The target is the epsilon chain of ATP synthase from Eggerthellaceae, or possibly one domain of it. Its binding site is a largely hydrophobic surface of strands and adjoining loops, and the binder is an 85-residue minibinder that meets it with a long N-terminal loop and two helices.

Target sequence: MPKYRCVVAVPDRELYAGEVDYASIPGASGDYGVMSGHAGFVSMNRTGILSLWLDPQGAEKRQFLISGGVAQVIDDCLSVLPRFGIALDAIDAKAVETEAGKLREKIEQHAEAGSEADEAALQLDRDALAWCEEQLKAVRA

Starting binder sequence: GLKVVVLGPDDDEAGFPANPGENVSAEAVEKLLKKVKAEYDEWMERIRRLNSGEEGERLMELAREKFEPIISFLENALEEVKRRQ

Folding the sequences together gives this model.
Amino acid sequence: MPKYRCVVAVPDRELYAGEVDYASIPGASGDYGVMSGHAGFVSMNRTGILSLWLDPQGAEKRQFLISGGVAQVIDDCLSVLPRFGIALDAIDAKAVETEAGKLREKIEQHAEAGSEADEAALQLDRDALAWCEEQLKAVRA
Amino acid sequence: GLKVVVLGPDDDEAGFPANPGENVSAEAVEKLLKKVKAEYDEWMERIRRLNSGEEGERLMELAREKFEPIISFLENALEEVKRRQ
């Protein structure tokens, strides 16, 4: 069975680009698999584990925690475009806890500003904090 | 080729397969298209607020290149579903 092209990217960087044998993707309606074929497809992501198989038996895998965004299969290319993503083995719990602390402080400052807070900036910080919490859950599991 | 298995029971959350139109409503495709556009807007807003200058412009161009094929795919699918009605 032939390999197929896969790209995984977040807004500020590419996490993976190459050929894979199989992908398991956390979709909004449940996990699904992508094998070689000529299907077109678009789905929204949920928070979960993206697994890429680098061999047909899944003995060598790349695994990412992802949250949000979309996945698509067009022209035999799988593109997974989460809002947040990180390789599971790259999660540094201490660094994540430090970042969460900074975000909590920023969110507290917005709360002190009251009705004059920049709501878009506040939502970005809340989303980033939730992402930190998902990373800590994944490390402790 | 790529084989996609949709595992969810909710059609408006499950994504859009290569062979649309048998039981797919225009309303379901429109709902998915709106969600994808909202995610594209969020992607662009995150780039804009966290990056500036040439780096921000570069990242926004890359995001456009990634999302435009997805949006076009859904827009074409929507036209196809509407044409069958």

On the target, V42, M44, V70 and L81 offer nonpolar side chains, P11 and D12 sit in a loop, and R83 supplies a positive charge. All structures here are computed rather than measured, as is every gain, loss or lack of change. Each variant is built on and compared with the current lead, initially the starting design.

The first variant, G15Y, replaces a binder loop glycine that only grazes target F41, V42 and S43. The substitution is predicted to improve binding, and the variant becomes the current lead. Y15 rests against target F41, while the pose shifts and binder V4 and L7 lose their contacts. Pairing two aromatic rings plausibly helps, though replacing a flexible glycine may also restrain the loop.

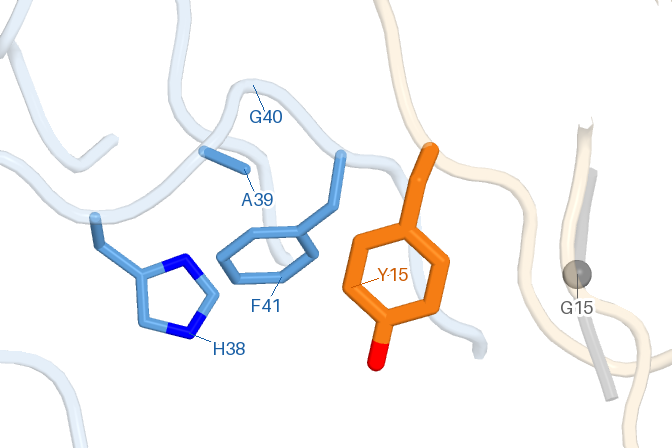
G15Y near target H38, G40 and F41, with the old binder overlaid on the new pose, the old residue gray, the new one orange and target residues blue. Each close-up shows one of several predicted models, with close polar atoms joined by dashes; the description keeps to bonds found in a majority of the models.

In the binder's first helix, I47M exchanges a branched side chain touching target P11 for a flexible one. Predicted binding is essentially unchanged, so I47 stays. Methionine keeps the P11 contact, and binder L62 reaches target V7. Either aliphatic side chain seems adequate to cover the proline.

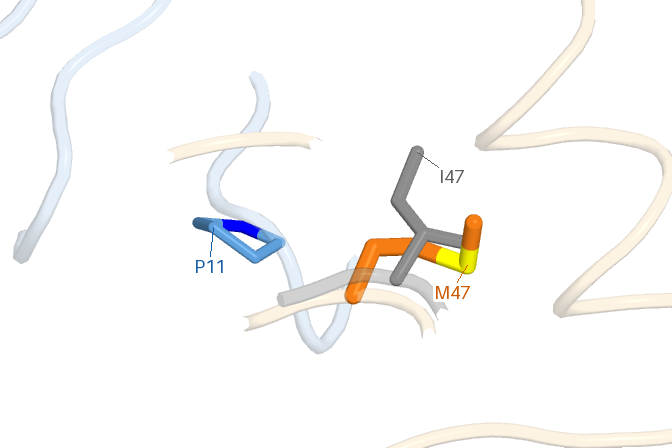
I47M beside target P11.

Binder E39, in the same helix, lies against target M44, G69 and V70, hydrogen-bonds to the G69 backbone and forms a salt bridge with target R83. The substitution E39L is predicted to stabilize the complex and is carried forward. Leucine gives up the polar bonds and settles against G69, V70 and R83. Binder E42 now makes the salt bridge, and binder R46 bonds to the R83 backbone, although some contacts with target F84 and L124 lapse. Probably this partly nonpolar spot suits leucine better than a carboxylate, which is costly to strip of water, especially when a neighbor can pair with the arginine instead.

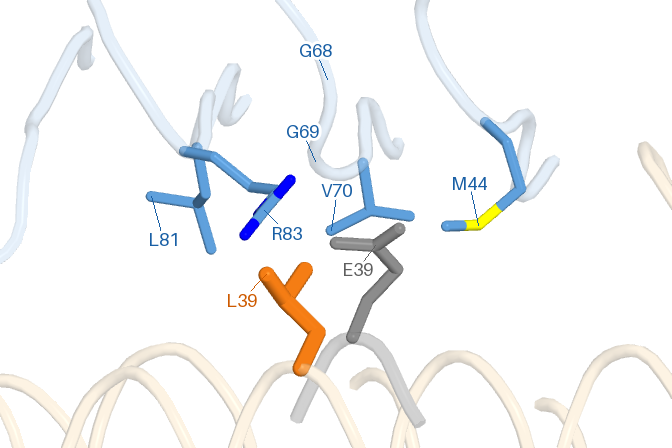
E39L among target M44, G69, V70 and R83.

Next, E42K reverses the charge of the first-helix residue paired with target R83. The predicted effect is negative, and the current lead keeps E42. Lysine still touches R83 but brings a like charge close to it, and binder R46 loses its backbone hydrogen bond. Trading attraction for repulsion is the likely cost, which new contacts with target L124 do not offset.

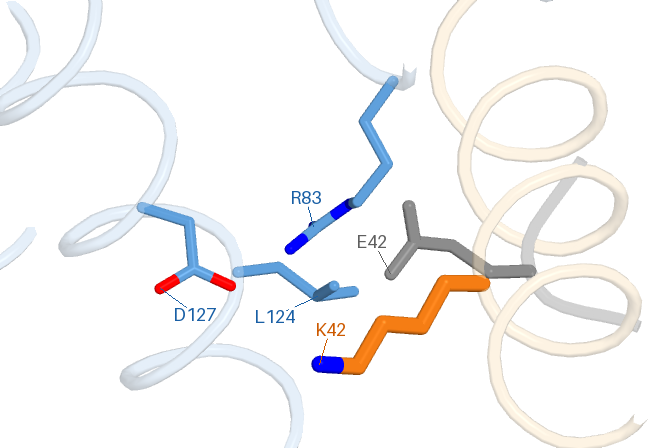
E42K with target R83, L124 and D127.

P69S alters a proline in the binder's second helix that scarcely reaches target I74. The score is about level, and the substitution is not kept. Serine only brushes target Q72 and I74, while elsewhere binder K66 gains a hydrogen bond to target S79. Position 69 seems too peripheral for this exchange to matter.

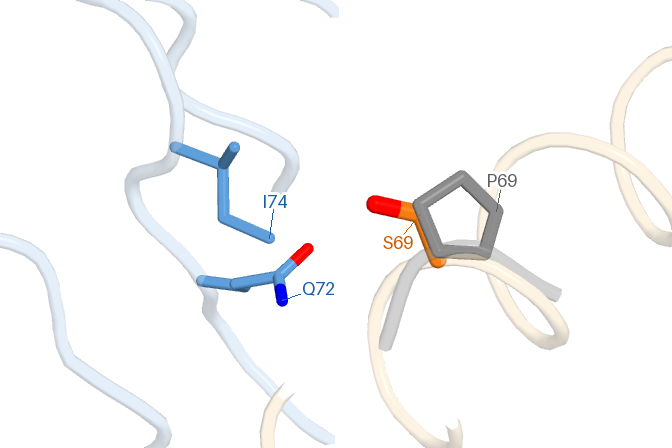
P69S near target Q72 and I74.

G8A adds a methyl group at a binder loop position with no persistent target contact. Its predicted effect is neutral, so glycine remains. Alanine just skims target S29, probably burying too little surface to count.

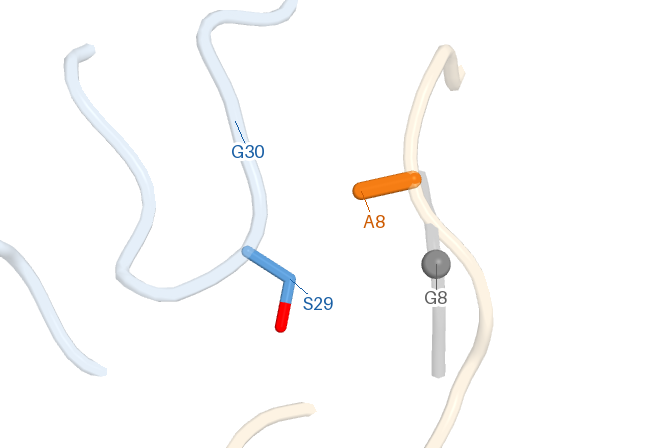
G8A near target S29 and G30.

Binder N51, in the loop after the first helix, makes only glancing contact with target D12. N51V leaves predicted binding about where it was and is set aside. Valine is similarly marginal, and a nonpolar group presumably has little to offer the aspartate.

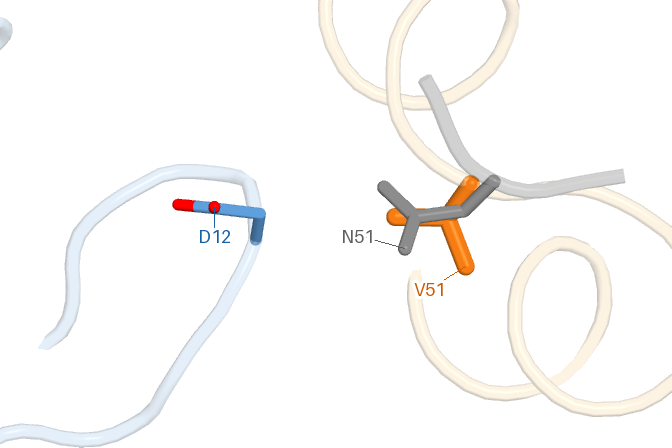
N51V beside target D12.

Back in the binder's N-terminal loop, V5N puts an amide in place of a valine that lightly touches target G33. No appreciable change is predicted, and the current lead stands. Asparagine leans on target Y32, but a contact made by a possibly mobile loop may be worth little.

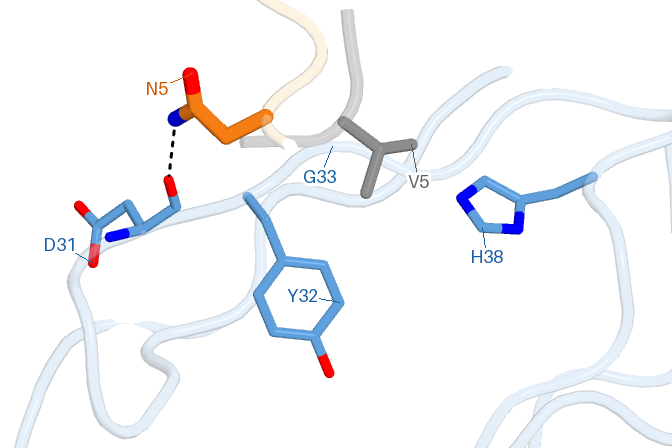
V5N with target D31, Y32, G33 and H38.

R46L replaces a first-helix arginine that contacts target P11 and L124 and hydrogen-bonds to the backbone of target R83, close to that residue's positive charge. This variant is predicted to bind more weakly and is dropped. Leucine touches P11 and R83, but the hydrogen bond is gone, and binder L39 loses contact with R83. Arginine's reach and hydrogen bonding apparently outweigh the nearby like charge.

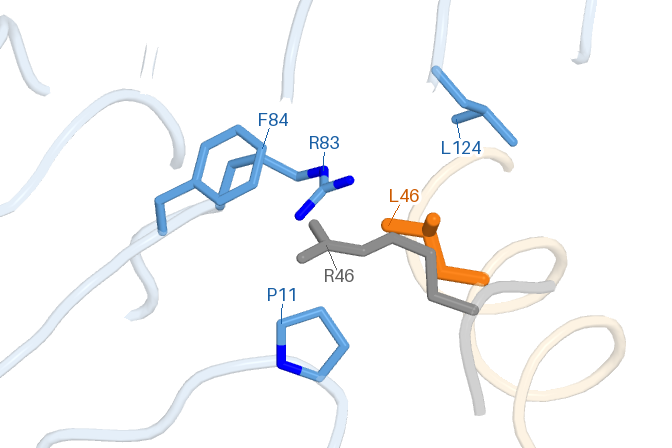
R46L among target P11, R83, F84 and L124.

Binder loop residue F16 lies against target F41 and S43, and F16K swaps its ring for a long, charged chain. The variant scores about the same as the current lead and is not adopted. Lysine retains the F41 contact but not the one with S43, suggesting that its methylene groups can stand in for the ring.

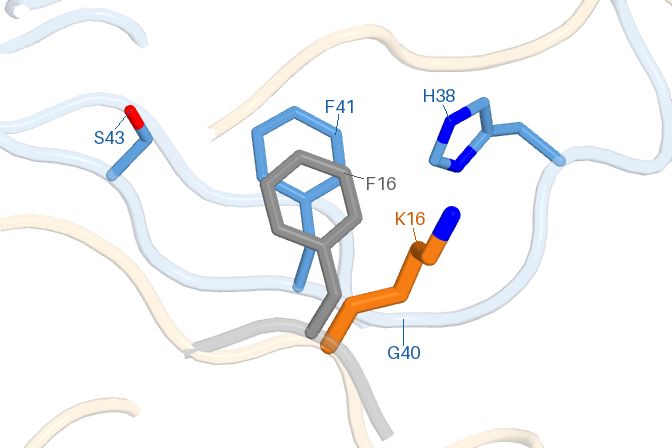
F16K near target G40, F41 and S43.

I47Y returns to the first-helix isoleucine resting on target P11. It is predicted to impair binding severely and is discarded. Tyrosine touches P11 and hydrogen-bonds to its backbone, but binder W43 loses target A9 and P82, and binder R46 loses its bond to the target R83 backbone. Since methionine is tolerated here, the likely problem is a broad, rigid ring that unseats its neighbors. A new hydrogen bond need not pay for disturbed packing.

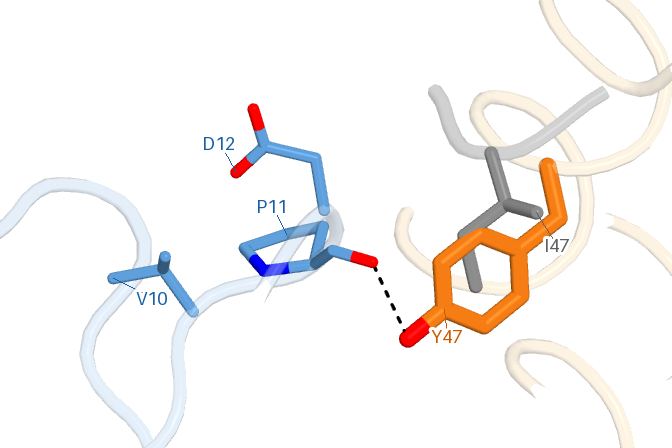
I47Y beside target V10, P11 and D12.

F16H places a smaller, more polar ring at the binder loop position contacting target F41 and S43. The predicted stability of the complex holds steady, and F16 is retained. Like lysine, histidine keeps only the F41 contact, so this position does not appear to need phenylalanine specifically.

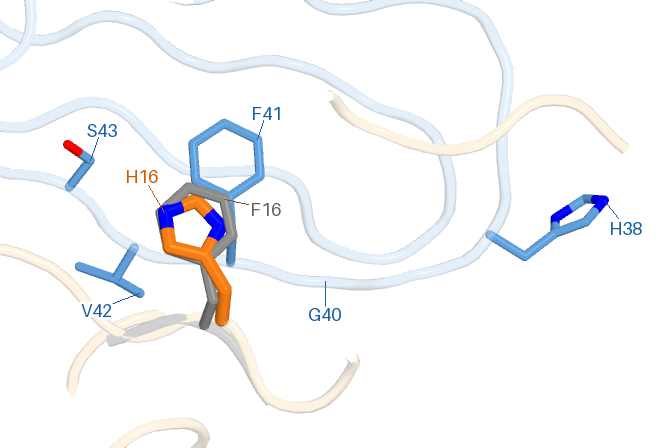
F16H near target F41, V42 and S43.

In the first helix, L32R replaces a binder leucine nestled against target V42 and M44. The substitution is predicted to destabilize the complex and is not taken forward. Arginine keeps both contacts and adds a hydrogen bond to the V42 backbone, while binder W43 loses target P82. Placing a charge against two hydrophobic side chains probably costs more than the bond returns.

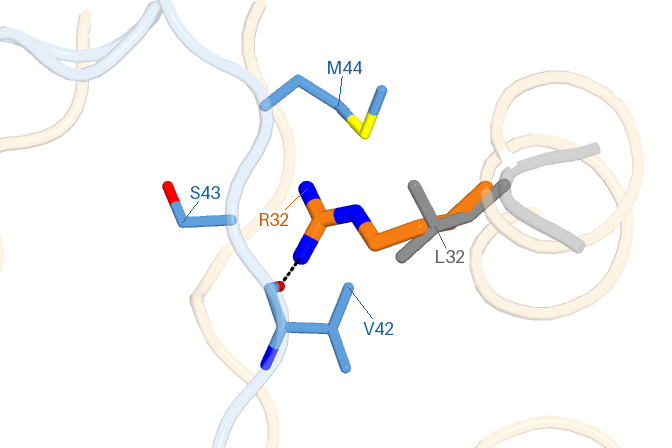
L32R with target V42, S43 and M44.

Binder I70, in the second helix, sits against target V42 and Q72. The variant I70Y is far inferior by the score, so isoleucine stays. Tyrosine extends to target I74, and binder K66 gains a hydrogen bond with Q72. However, binder E13 loses its contact with target A28 and its backbone pairing with target M44, and binder A14 parts from target S43. The larger ring may prevent the helix and the loop from seating together.

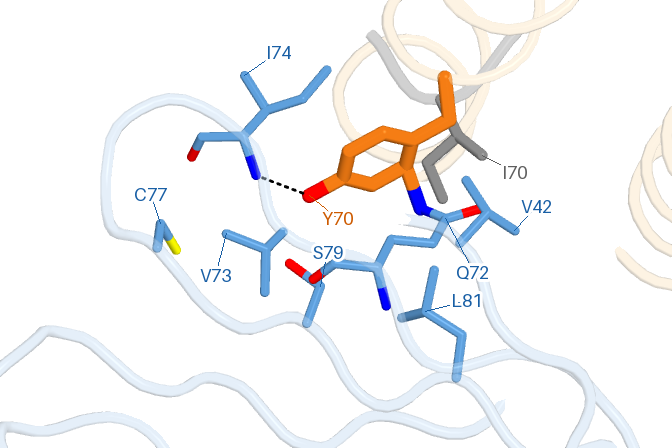
I70Y among target V42, Q72, I74 and L81.

V5Y introduces an aromatic ring at the binder loop position that grazes target G33. The predicted effect is negligible, leaving the current lead in place. Tyrosine finds no lasting partner, although binder L2 picks up target M35. Together with V5N, this suggests that position 5 contributes little.

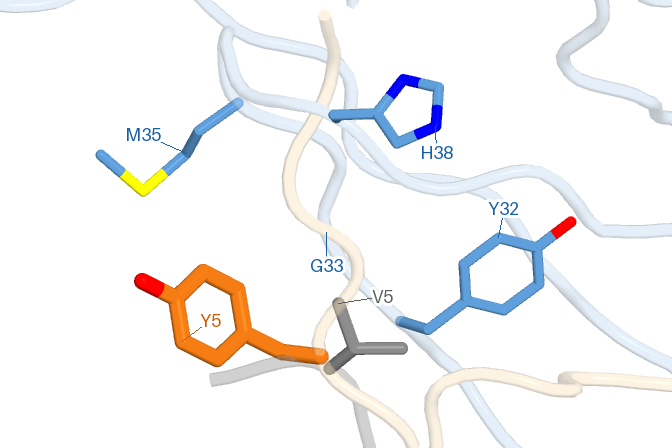
V5Y near target Y32, G33 and M35.

Near the binder's N terminus, L2K replaces a loop leucine that touches target Y22 in the current lead. Binding is predicted to be neither tighter nor weaker, and the substitution is left out. Lysine makes no sustained target contact, implying that the Y22 contact is dispensable.

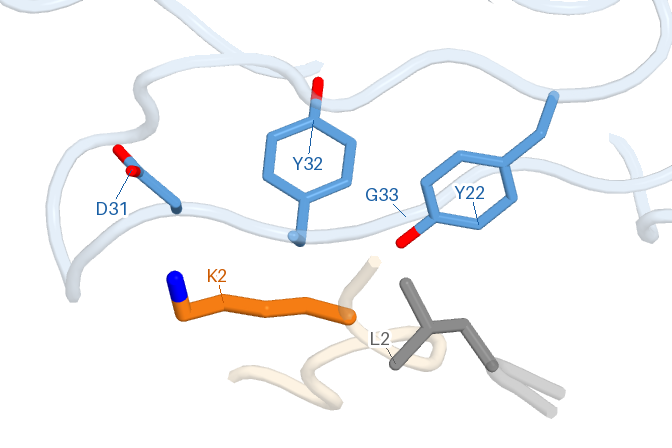
L2K with target Y22, D31 and Y32, the old binder overlaid on the new pose.

The best design overall is G15Y/E39L, which is predicted to bind more tightly than the starting design and has a confidently modelled interface.

Final binder sequence: GLKVVVLGPDDDEAYFPANPGENVSAEAVEKLLKKVKALYDEWMERIRRLNSGEEGERLMELAREKFEPIISFLENALEEVKRRQ

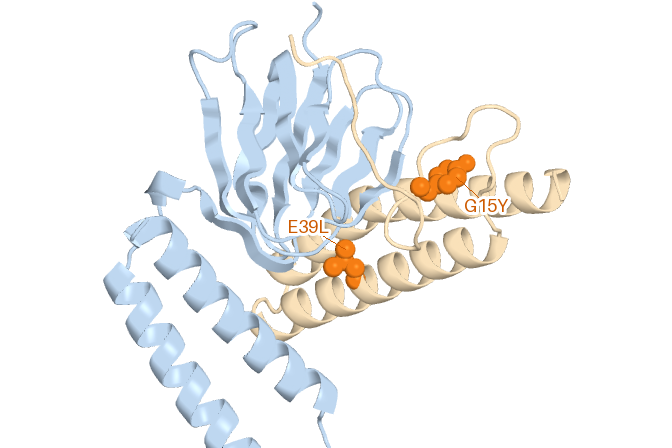
The final complex, with the target pale blue, the binder pale orange and the G15Y/E39L side chains as orange spheres.

For this target, the predictions favor nonpolar side chains of moderate size over the hydrophobic surface: binder L32 against target V42 and M44, binder L39 against target G69 and V70, binder I70 against target V42 and Q72, and isoleucine or methionine at binder position 47 against target P11. Binder W43, F67, F73 and L74 complete this face in the model, though no variant tests them. Around target R83, the preferred partners are an acidic residue at binder position 42 for the salt bridge and arginine at 46 for the backbone hydrogen bond. In the binder loop, tyrosine is favored over glycine at 15, within a stretch whose backbone pairs with target V42 and M44.

Binder positions 2, 5, 8, 16, 51 and 69 tolerate the substitutions tried without a predicted gain. The predictions argue against tyrosine at 47 or 70, a positive charge at 32 or 42, and leucine at 46, even where the new side chain adds a contact of its own.